Side-chain replacements in a nanobody against a Brevibacterium DUF5655 protein

Our target was a DUF5655 domain-containing protein from Brevibacterium, possibly just one domain of it. The site was a face of strands with adjoining loops.

The target sequence: MTGPDTLFPGSLRAHYEAFASSIAAAGGAEEQFARTQVAYRVKRQFAWLTPVTRTRSLLTLDMYEPHEDPVVDEIIPFRADKFTHQITVDSAETITLVANRNWFELARAWGGKEGPTAAQ

The starting nanobody: QVQLQESGGGLVQAGGSLRLSCAVSGSISRYVSMDWYRQAPGKQRELVASLTIRGRTDYADSVKGRFTITRDNAKNTVYLQMNSLKPEDTAVYYCHALAYTASDLTEPSHYWGQGTQVTVSS

Backbone model:
Amino acid sequence: MTGPDTLFPGSLRAHYEAFASSIAAAGGAEEQFARTQVAYRVKRQFAWLTPVTRTRSLLTLDMYEPHEDPVVDEIIPFRADKFTHQITVDSAETITLVANRNWFELARAWGGKEGPTAAQ
Amino acid sequence: QVQLQESGGGLVQAGGSLRLSCAVSGSISRYVSMDWYRQAPGKQRELVASLTIRGRTDYADSVKGRFTITRDNAKNTVYLQMNSLKPEDTAVYYCHALAYTASDLTEPSHYWGQGTQVTVSS
Repeated sequence: MTGPDTLFPGSLRAHYEAFASSIAAAGGAEEQFARTQVAYRVKRQFAWLTPVTRTRSLLTLDMYEPHEDPVVDEIIPFRADKFTHQITVDSAETITLVANRNWFELARAWGGKEGPTAAQ
Repeated sequence: QVQLQESGGGLVQAGGSLRLSCAVSGSISRYVSMDWYRQAPGKQRELVASLTIRGRTDYADSVKGRFTITRDNAKNTVYLQMNSLKPEDTAVYYCHALAYTASDLTEPSHYWGQGTQVTVSS
């Protein structure tokens, strides 16, 4: 049975709790546990946390625009309106840095198919 | 079907060196990490070295400065160079990958090799 206790044991639990708290602060979403990761969904999945080692996780966010930042390991440009950001998480503080950039809100908007936020 | 195959294990005297190889076959769309673990008799499997696709490394404290993980993308192979070997390094060494395949581009899976024995004699 897949849940927080099985996927995020030990020090990984802090990563999961920071992730879940950040999604809640961004407006909340449906939590979906899979075999190797947890995901959040509004109309589609937009944020994932995946254990990599006993102390390291991978945070994945889909957004409408690429956001270049030293915290981001890779941006995968799947298409004109889908940019997958992957971020190595070695501590819960990394998730706080992401939250301070409002990226959970932006990813949630992508998950809700709300369209790019525009100065327009 | 993804398969991981280790080689390069064996018997070596303390102070010696070995290089382990792990060949990965099958259809991998994208790696998250490729790693080496080890398990000594009666102990839990422990991470030895980890290498993310972007080149971030992590090493167990007990092997830092002695072991080096590297990757050859052209050969789809990851290596563990083990120098200054100690009897405490005796274990079965396992190759591990976390990766996406065409069957699911949104959820990666864990893949394990069958292991290769390393024995360090005093």

Numbering runs sequentially along each chain rather than by an antibody scheme. However plausible they sound, all structures and outcomes here were computed, not measured.

At the start, the binder's CDR1 reached target Val52, Leu58, Ile76 and Gln86, while its CDR2 met Asp73, Glu74 and Thr88. CDR3 ran along the target loop from Arg35 to Gln37 and also touched Val52 and Gln86. Each round modified the best design so far, the current lead. Replaced residues always belong to the binder.

Round 1. We began with Ile53Val+Asp58Glu in CDR2, where Ile53 grazed target Glu74 and Asp58 grazed target Thr55 and Arg56. The change was predicted to help binding, and it became the current lead. Val53 only brushed target Asp73, but Glu58 hydrogen-bonded to target Thr53 and Thr55 and rested against Thr53. Glutamate's extra carbon plausibly brought the carboxylate within reach, though neither replacement was tried alone.

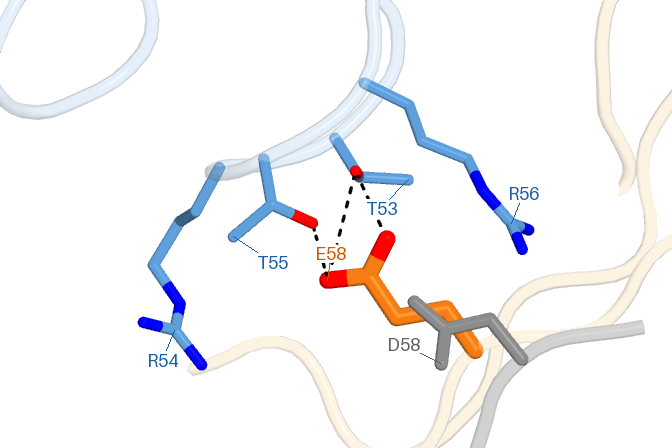
Asp58Glu beside target Thr53, Thr55 and Arg56, with the old side chain gray, the new one orange and the target's residues blue. Each close-up shows one of several predicted models, with close polar atoms joined by dashes; the text follows the consensus of the predictions, so the two can differ.

Round 2. Next came Arg54Gly+Ser103Gly. Arg54 lay against target Asp73 and hydrogen-bonded to its backbone, while Ser103 skimmed target Phe78. Judged against the current lead, the variant's predicted hold was firmer, so both replacements were kept. The glycines made only faint contact, and binder Tyr100 lost its hydrogen bond to target Gln86. However, binder Thr52 now hydrogen-bonded to target Arg56, and binder Val53 settled against target Glu74. Shedding a long side chain may have let CDR2 sit more comfortably.

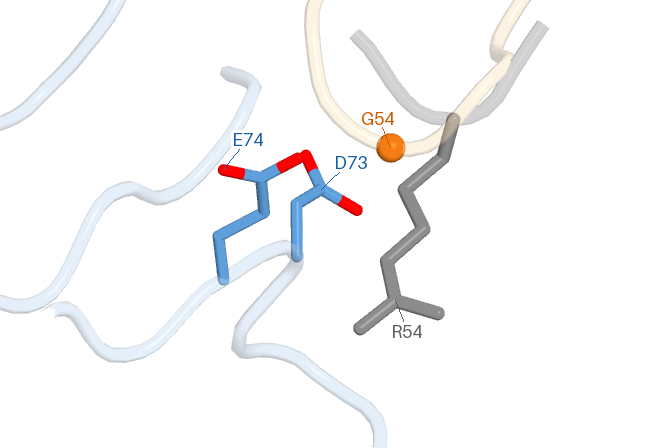
Arg54Gly beside target Asp73 and Glu74.

Round 3. In Met34Leu+Thr52Gly+Ala102Glu+Thr106Gly, Met34 and Ala102 had no lasting target contact. Thr52 leaned on and hydrogen-bonded to target Arg56, and Thr106 made a backbone hydrogen bond to target Gln37. The modelled association seemed to improve, and all four were carried forward. Gly106 kept the backbone bond, which needs no side chain, while Leu34 and Glu102 stayed off the target.

Gly52 only grazed target Arg56, but binder Ser50 took over the hydrogen bond. Binder Val53 met target Leu58 and binder Arg56 formed a salt bridge with target Asp90, although binder Leu98 eased off target Val52. Extra room in CDR2 may have allowed this repacking, but no single replacement can be credited.

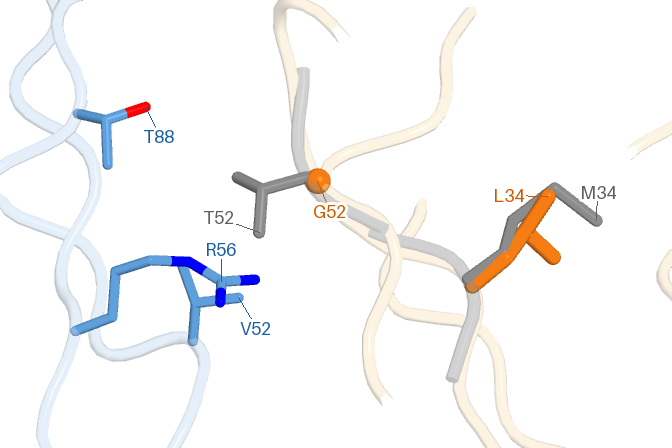
Thr52Gly and Met34Leu, with target Val52, Arg56 and Thr88.

Round 4. We then had Arg30Leu+Ser50Pro+Gly52Asn+Glu107Asn. Arg30 formed a salt bridge with target Glu74 and lay on Ile76, Ser50 hydrogen-bonded to target Arg56, and Gly52 sat beside it. Glu107 lay along target Ala34 to Gln37, hydrogen-bonding to the backbone of Arg35 and Thr36 and to the Thr36 side chain. What these replacements did to predicted binding was weaken it greatly, and they were dropped. No reliable pose emerged, perhaps because several polar anchors were disturbed together.

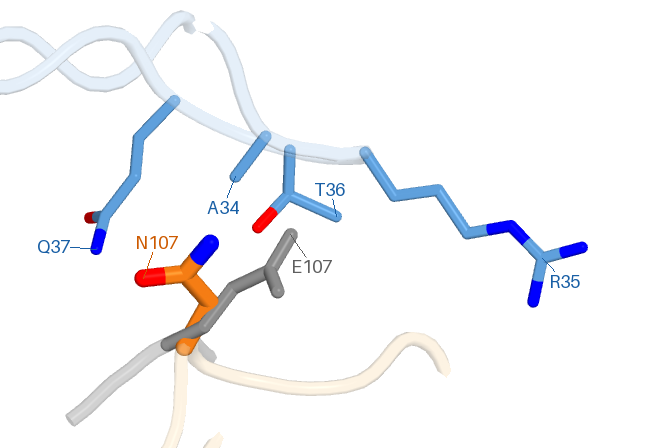
Glu107Asn overlaid on the earlier design's pose, with target Ala34 to Gln37.

Round 5. Leu98Thr+Leu105Met altered CDR3, where Leu98 lightly touched target Thr50, Pro51 and Val52, and Leu105 rested on target Phe78. Given this pair, the model expected greatly diminished binding, and the current lead stayed. The variant could not be placed with confidence. Threonine is smaller and more polar than leucine, and methionine more flexible, so either might have loosened the hydrophobic fit.

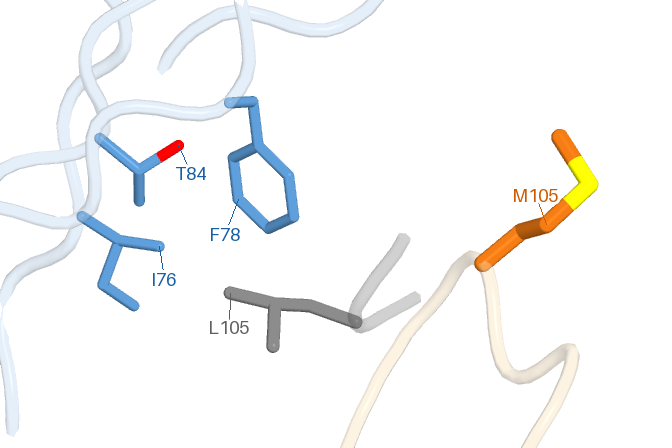
Leu105Met overlaid on the earlier design's pose, near target Ile76, Phe78 and Thr84.

Round 6. Ser50Glu+Val53Arg replaced the serine bonded to target Arg56 and the valine nestled against target Leu58 and Gln86. The change was predicted to hurt binding badly and was discarded. There was no dependable pose. Glutamate beside an arginine sounds attractive, but both new side chains were long and charged, and probably difficult to accommodate where compact ones had fitted.

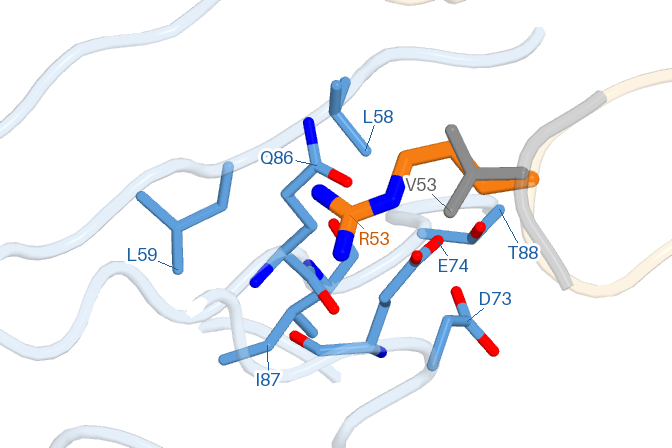
Val53Arg overlaid on the earlier design's pose, among target Leu58, Asp73, Glu74, Gln86 and Thr88.

Round 7. For Ser33Leu+Glu107His, Ser33 just reached target Val52, and Glu107 gripped the target loop around Thr36. Against the current lead, the computed hold was far looser, so neither was kept. The binder's position was left uncertain. Histidine presumably could not mimic a carboxylate accepting hydrogen bonds from the loop backbone, though the bulkier Leu33 may also have contributed.

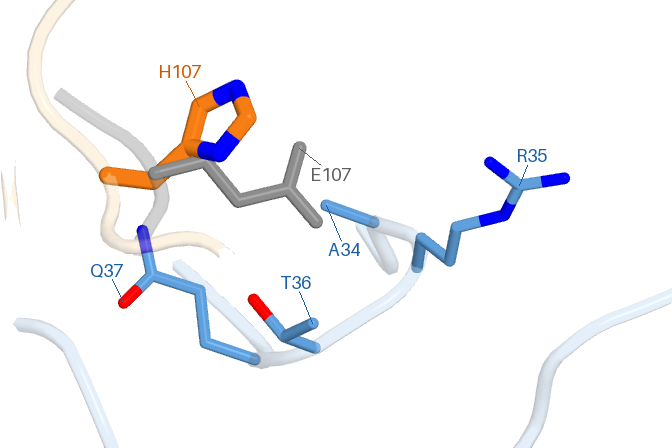
Glu107His overlaid on the earlier design's pose, beside target Ala34 to Gln37.

Round 8. Val53Pro+Leu105Ser changed the residues lying on target Leu58 and Gln86 and on target Phe78, respectively. The modelled association seemed to deteriorate sharply, and the pair was set aside. Pro53 kept valine's contacts, but Ser105 no longer held Phe78. Binder Val32 also left target Val52, while binder Tyr100 gained a hydrogen bond to target Gln37. The lost hydrophobic contacts probably outweighed that gain.

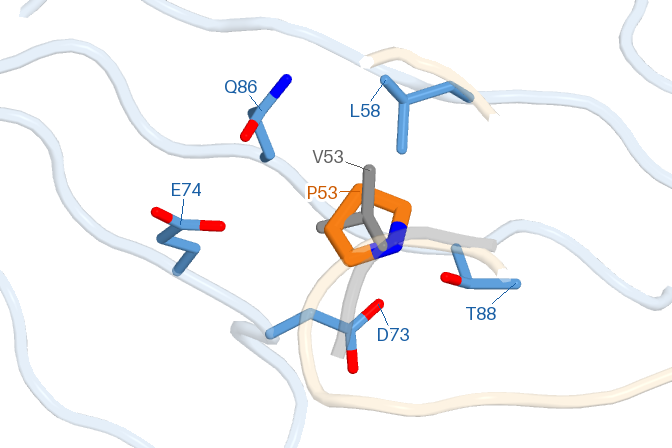
Val53Pro among target Leu58, Asp73, Glu74, Gln86 and Thr88.

Round 9. Arg30Tyr+Arg56Gly concerned the binder arginines paired with target Glu74 and Asp90, which also lay against target Ile76 and Thr88. The predicted effect was to weaken binding severely, and the current lead stood. No convincing complex was found. Neither new residue could form a salt bridge, suggesting that these acidic target residues favor positive partners.

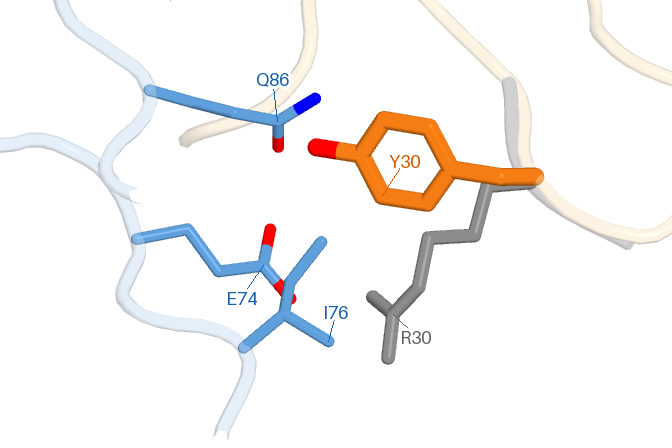
Arg30Tyr overlaid on the earlier design's pose, near target Glu74, Ile76 and Gln86.

Round 10. With Leu105Ile+Glu107Arg, we returned to the leucine on target Phe78 and the glutamate bonded to target Arg35 and Thr36. The model expected diminished binding, so the variant was not adopted. Ile105 still lay on Phe78, whereas Arg107 touched only target Ala34 and made none of glutamate's hydrogen bonds. Putting a donor where the loop wanted an acceptor was the likelier cost.

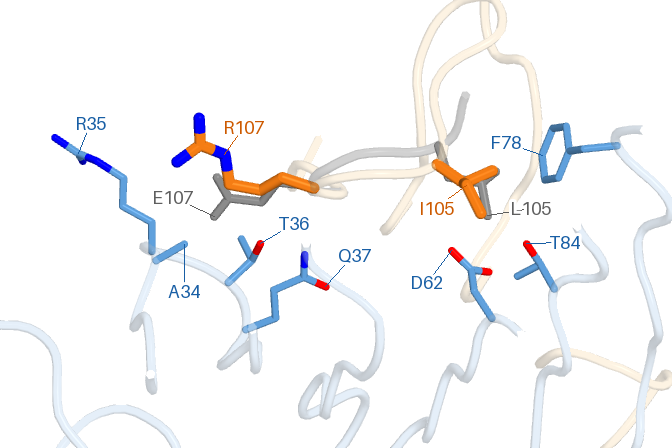
Glu107Arg and Leu105Ile, with target Ala34 to Gln37, Phe78 and Thr84.

Round 11. Arg56Ser+Leu105Gln replaced the binder's partner for target Asp90 and Thr88, along with its partner for target Phe78. This was predicted to hurt binding heavily and went no further. No trustworthy pose was obtained. Serine lacks arginine's reach and charge, and glutamine is a polar match for an aromatic ring, so both were plausible liabilities.

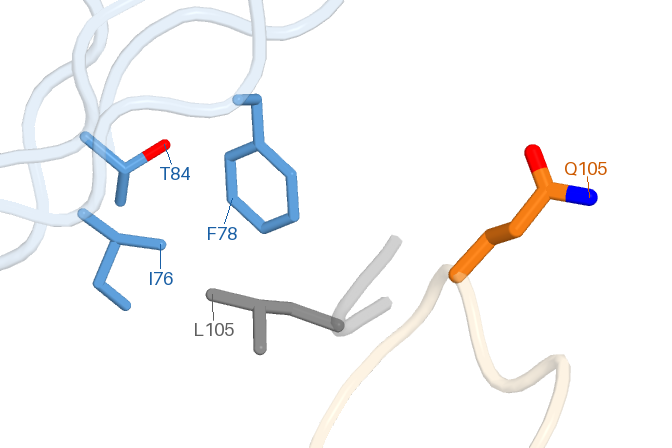
Leu105Gln overlaid on the earlier design's pose, near target Ile76, Phe78 and Thr84.

Round 12. Gly52Tyr+Gly54Pro involved the CDR2 glycines that skimmed target Arg56 and Asp73. Compared with the current lead, the predicted hold was much looser, and the glycines stayed. The model found no secure placement. A tyrosine ring could have crowded the interface, and proline could have restricted the loop's backbone.

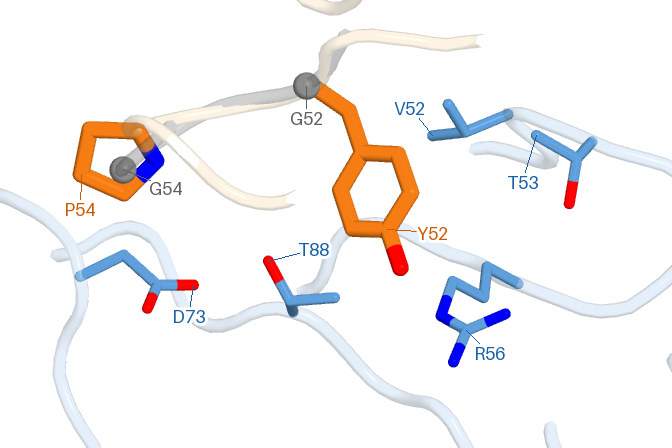
Gly54Pro and Gly52Tyr, with target Val52, Thr53, Arg56, Asp73 and Thr88.

Round 13. In Ser33His+Leu51His+Tyr100Phe+Pro108His, Ser33 grazed target Val52 and Leu51 had no stable contact. Tyr100 brushed target Leu58, Thr60 and Gln86, and Pro108 made a backbone hydrogen bond to target Thr36. The computed association seemed to deteriorate greatly, and all four were rejected. No pose was well defined, and the old contacts did not single out a cause.

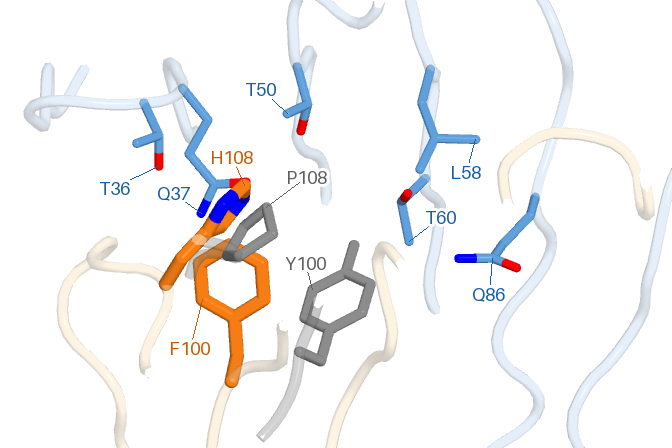
Pro108His and Tyr100Phe, with target Thr36, Gln37, Leu58 and Gln86.

Round 14. Arg30Lys+Leu98His+Gly106Arg+Pro108Ser changed the arginine on target Glu74 and Ile76, the leucine near target Thr50 to Val52, and the backbone partners of target Gln37 and Thr36. Together they weakened predicted binding considerably and were not retained. Lys30 preserved arginine's contacts, Arg106 and Ser108 still hydrogen-bonded to the loop, and His98 grazed target Thr50 and Pro51. Yet binder Ser50 lost its bond to target Arg56, and binder Glu107 drew back from target Ala34 and Gln37. Changing its neighbors may have unsettled that glutamate.

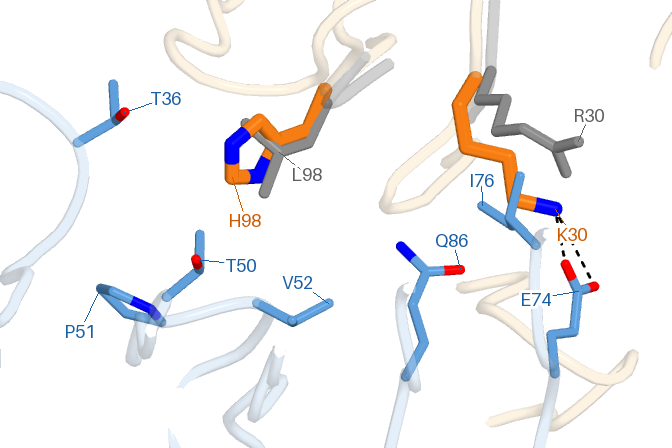
Arg30Lys and Leu98His, with target Thr50 to Val52, Glu74 and Ile76.

Round 15. For Tyr100Arg+Pro108Asn, the tyrosine lightly met target Leu58, Thr60 and Gln86, and the proline's backbone bonded to target Thr36. The model expected much diminished binding, leaving the current lead in place. Asn108 kept that bond and added one to target Gln37, but Arg100 made no lasting contact and binder Glu107 slipped off Gln37. Proline's rigidity may have mattered more than an added hydrogen bond, although losing the tyrosine could also explain it.

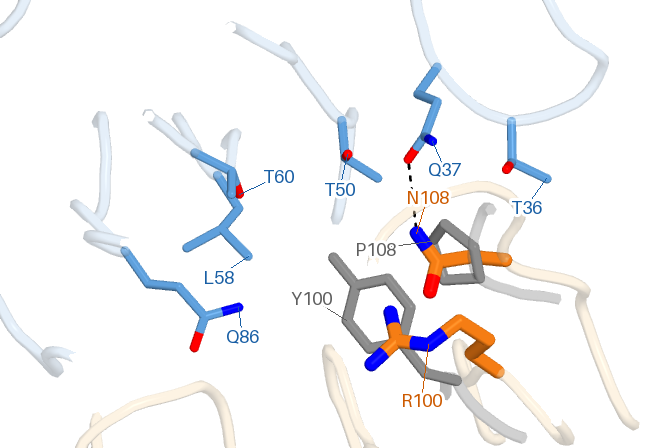
Pro108Asn and Tyr100Arg, with target Thr36, Gln37, Leu58, Thr60 and Gln86.

Round 16. Arg30Leu+Ser50Thr replaced the arginine paired with target Glu74 and the serine bonded to target Arg56. The change was predicted to hurt binding greatly and was dropped. No credible pose resulted. Threonine retains a hydroxyl, so the missing charge at position 30 was a natural suspect, but the added methyl group could not be cleared.

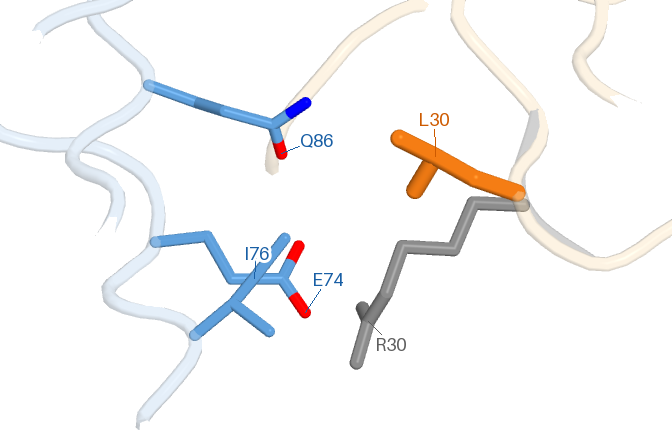
Arg30Leu overlaid on the earlier design's pose, near target Glu74, Ile76 and Gln86.

Round 17. In Arg30Tyr+Ser33Trp+Gly54Asp+Leu105Ile, the original residues met target Glu74 and Ile76, Val52, Asp73, and Phe78, in that order. The variant's predicted hold was far looser than the current lead's, and it was discarded. Its placement was unresolved. Removing a positive charge near target Glu74 while adding a negative one near Asp73 was probably unfavorable, and tryptophan added considerable bulk.

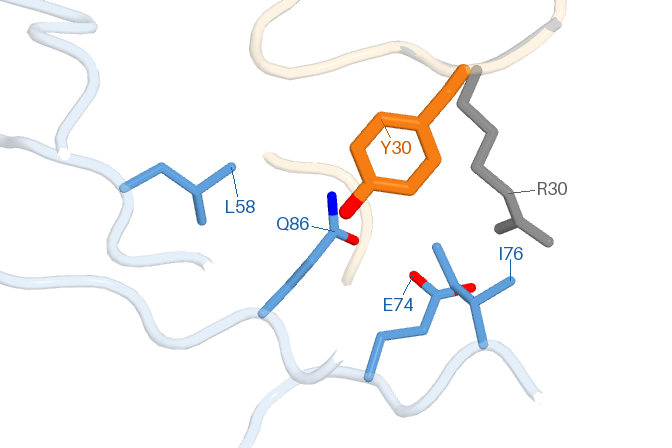
Arg30Tyr overlaid on the earlier design's pose, with target Leu58, Glu74, Ile76 and Gln86.

Round 18. Arg30Leu+Ser33Leu+Tyr100Ala+Pro108Leu altered the salt bridge to target Glu74, the light contacts with target Val52 and around Leu58, and the backbone partner of target Thr36. The modelled association seemed to deteriorate steeply, and the variant was not kept. Leu30 lay on target Ile76 and Gln86, Leu33 on Val52, and Leu108 on Gln37 and Thr50, while Ala100 lost touch.

Despite other gains, including a backbone bond from binder Tyr31 to target Gln86, the salt bridge and the bonds from positions 50 and 108 were gone. Binder Val32 and Leu47 also left target Val52 and Thr53. The new hydrophobic contacts apparently could not compensate.

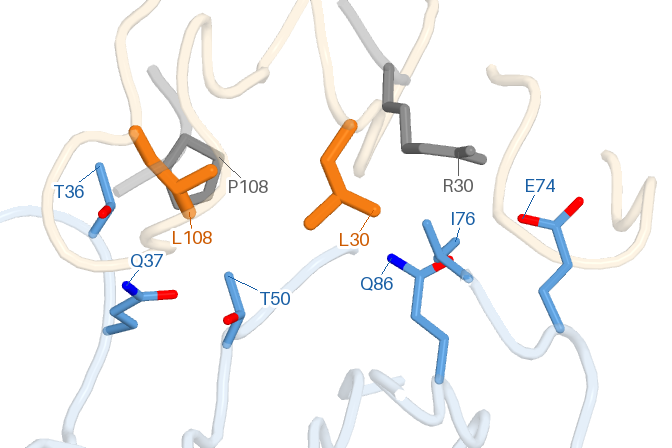
Pro108Leu and Arg30Leu, with target Thr36, Gln37, Thr50, Glu74, Ile76 and Gln86.

The best design overall came from round 3 and carried Met34Leu+Thr52Gly+Ile53Val+Arg54Gly+Asp58Glu+Ala102Glu+Ser103Gly+Thr106Gly. It was predicted to bind far better than the start, with a confidently modelled interface.

Its sequence: QVQLQESGGGLVQAGGSLRLSCAVSGSISRYVSLDWYRQAPGKQRELVASLGVGGRTEYADSVKGRFTITRDNAKNTVYLQMNSLKPEDTAVYYCHALAYTEGDLGEPSHYWGQGTQVTVSS

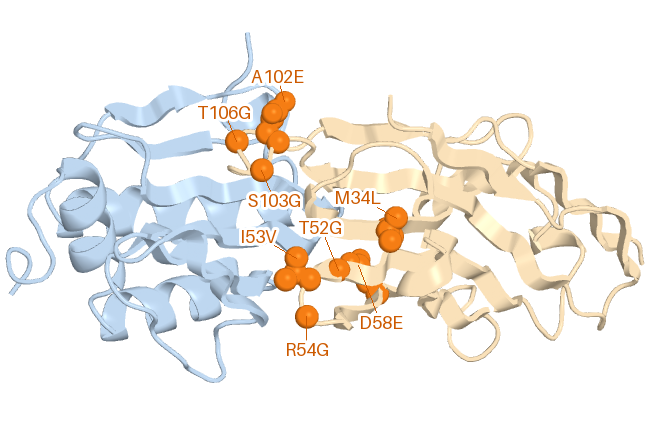
The whole final complex, with the target pale blue, the binder pale orange and side chains that differ from the start as orange spheres.

So what did this target want? Since replacements always came in groups, the preferences at individual positions remain inferences. The predictions favored positive side chains at binder positions 30 and 56, facing target Glu74 and Asp90. They favored glutamate at binder position 58, hydrogen-bonded to target Thr53 and Thr55 and salt-bridged to target Arg56, which binder Ser50 also held. They favored glutamate again at 107, bonded to the target loop at Arg35 and Thr36, with binder Gly106 and Pro108 supplying backbone bonds on either side.

Among these polar anchors, the predictions favored modest aliphatic side chains: binder Val32 on target Val52 and Leu58, Leu47 on Thr53, Val53 on Leu58 and Gln86, and Leu105 on Phe78. They argued against filling in the binder's glycines at 52 and 54, enlarging Ser33 or Ser50, making position 105 polar, or giving up the anchoring charges for extra hydrophobic contact.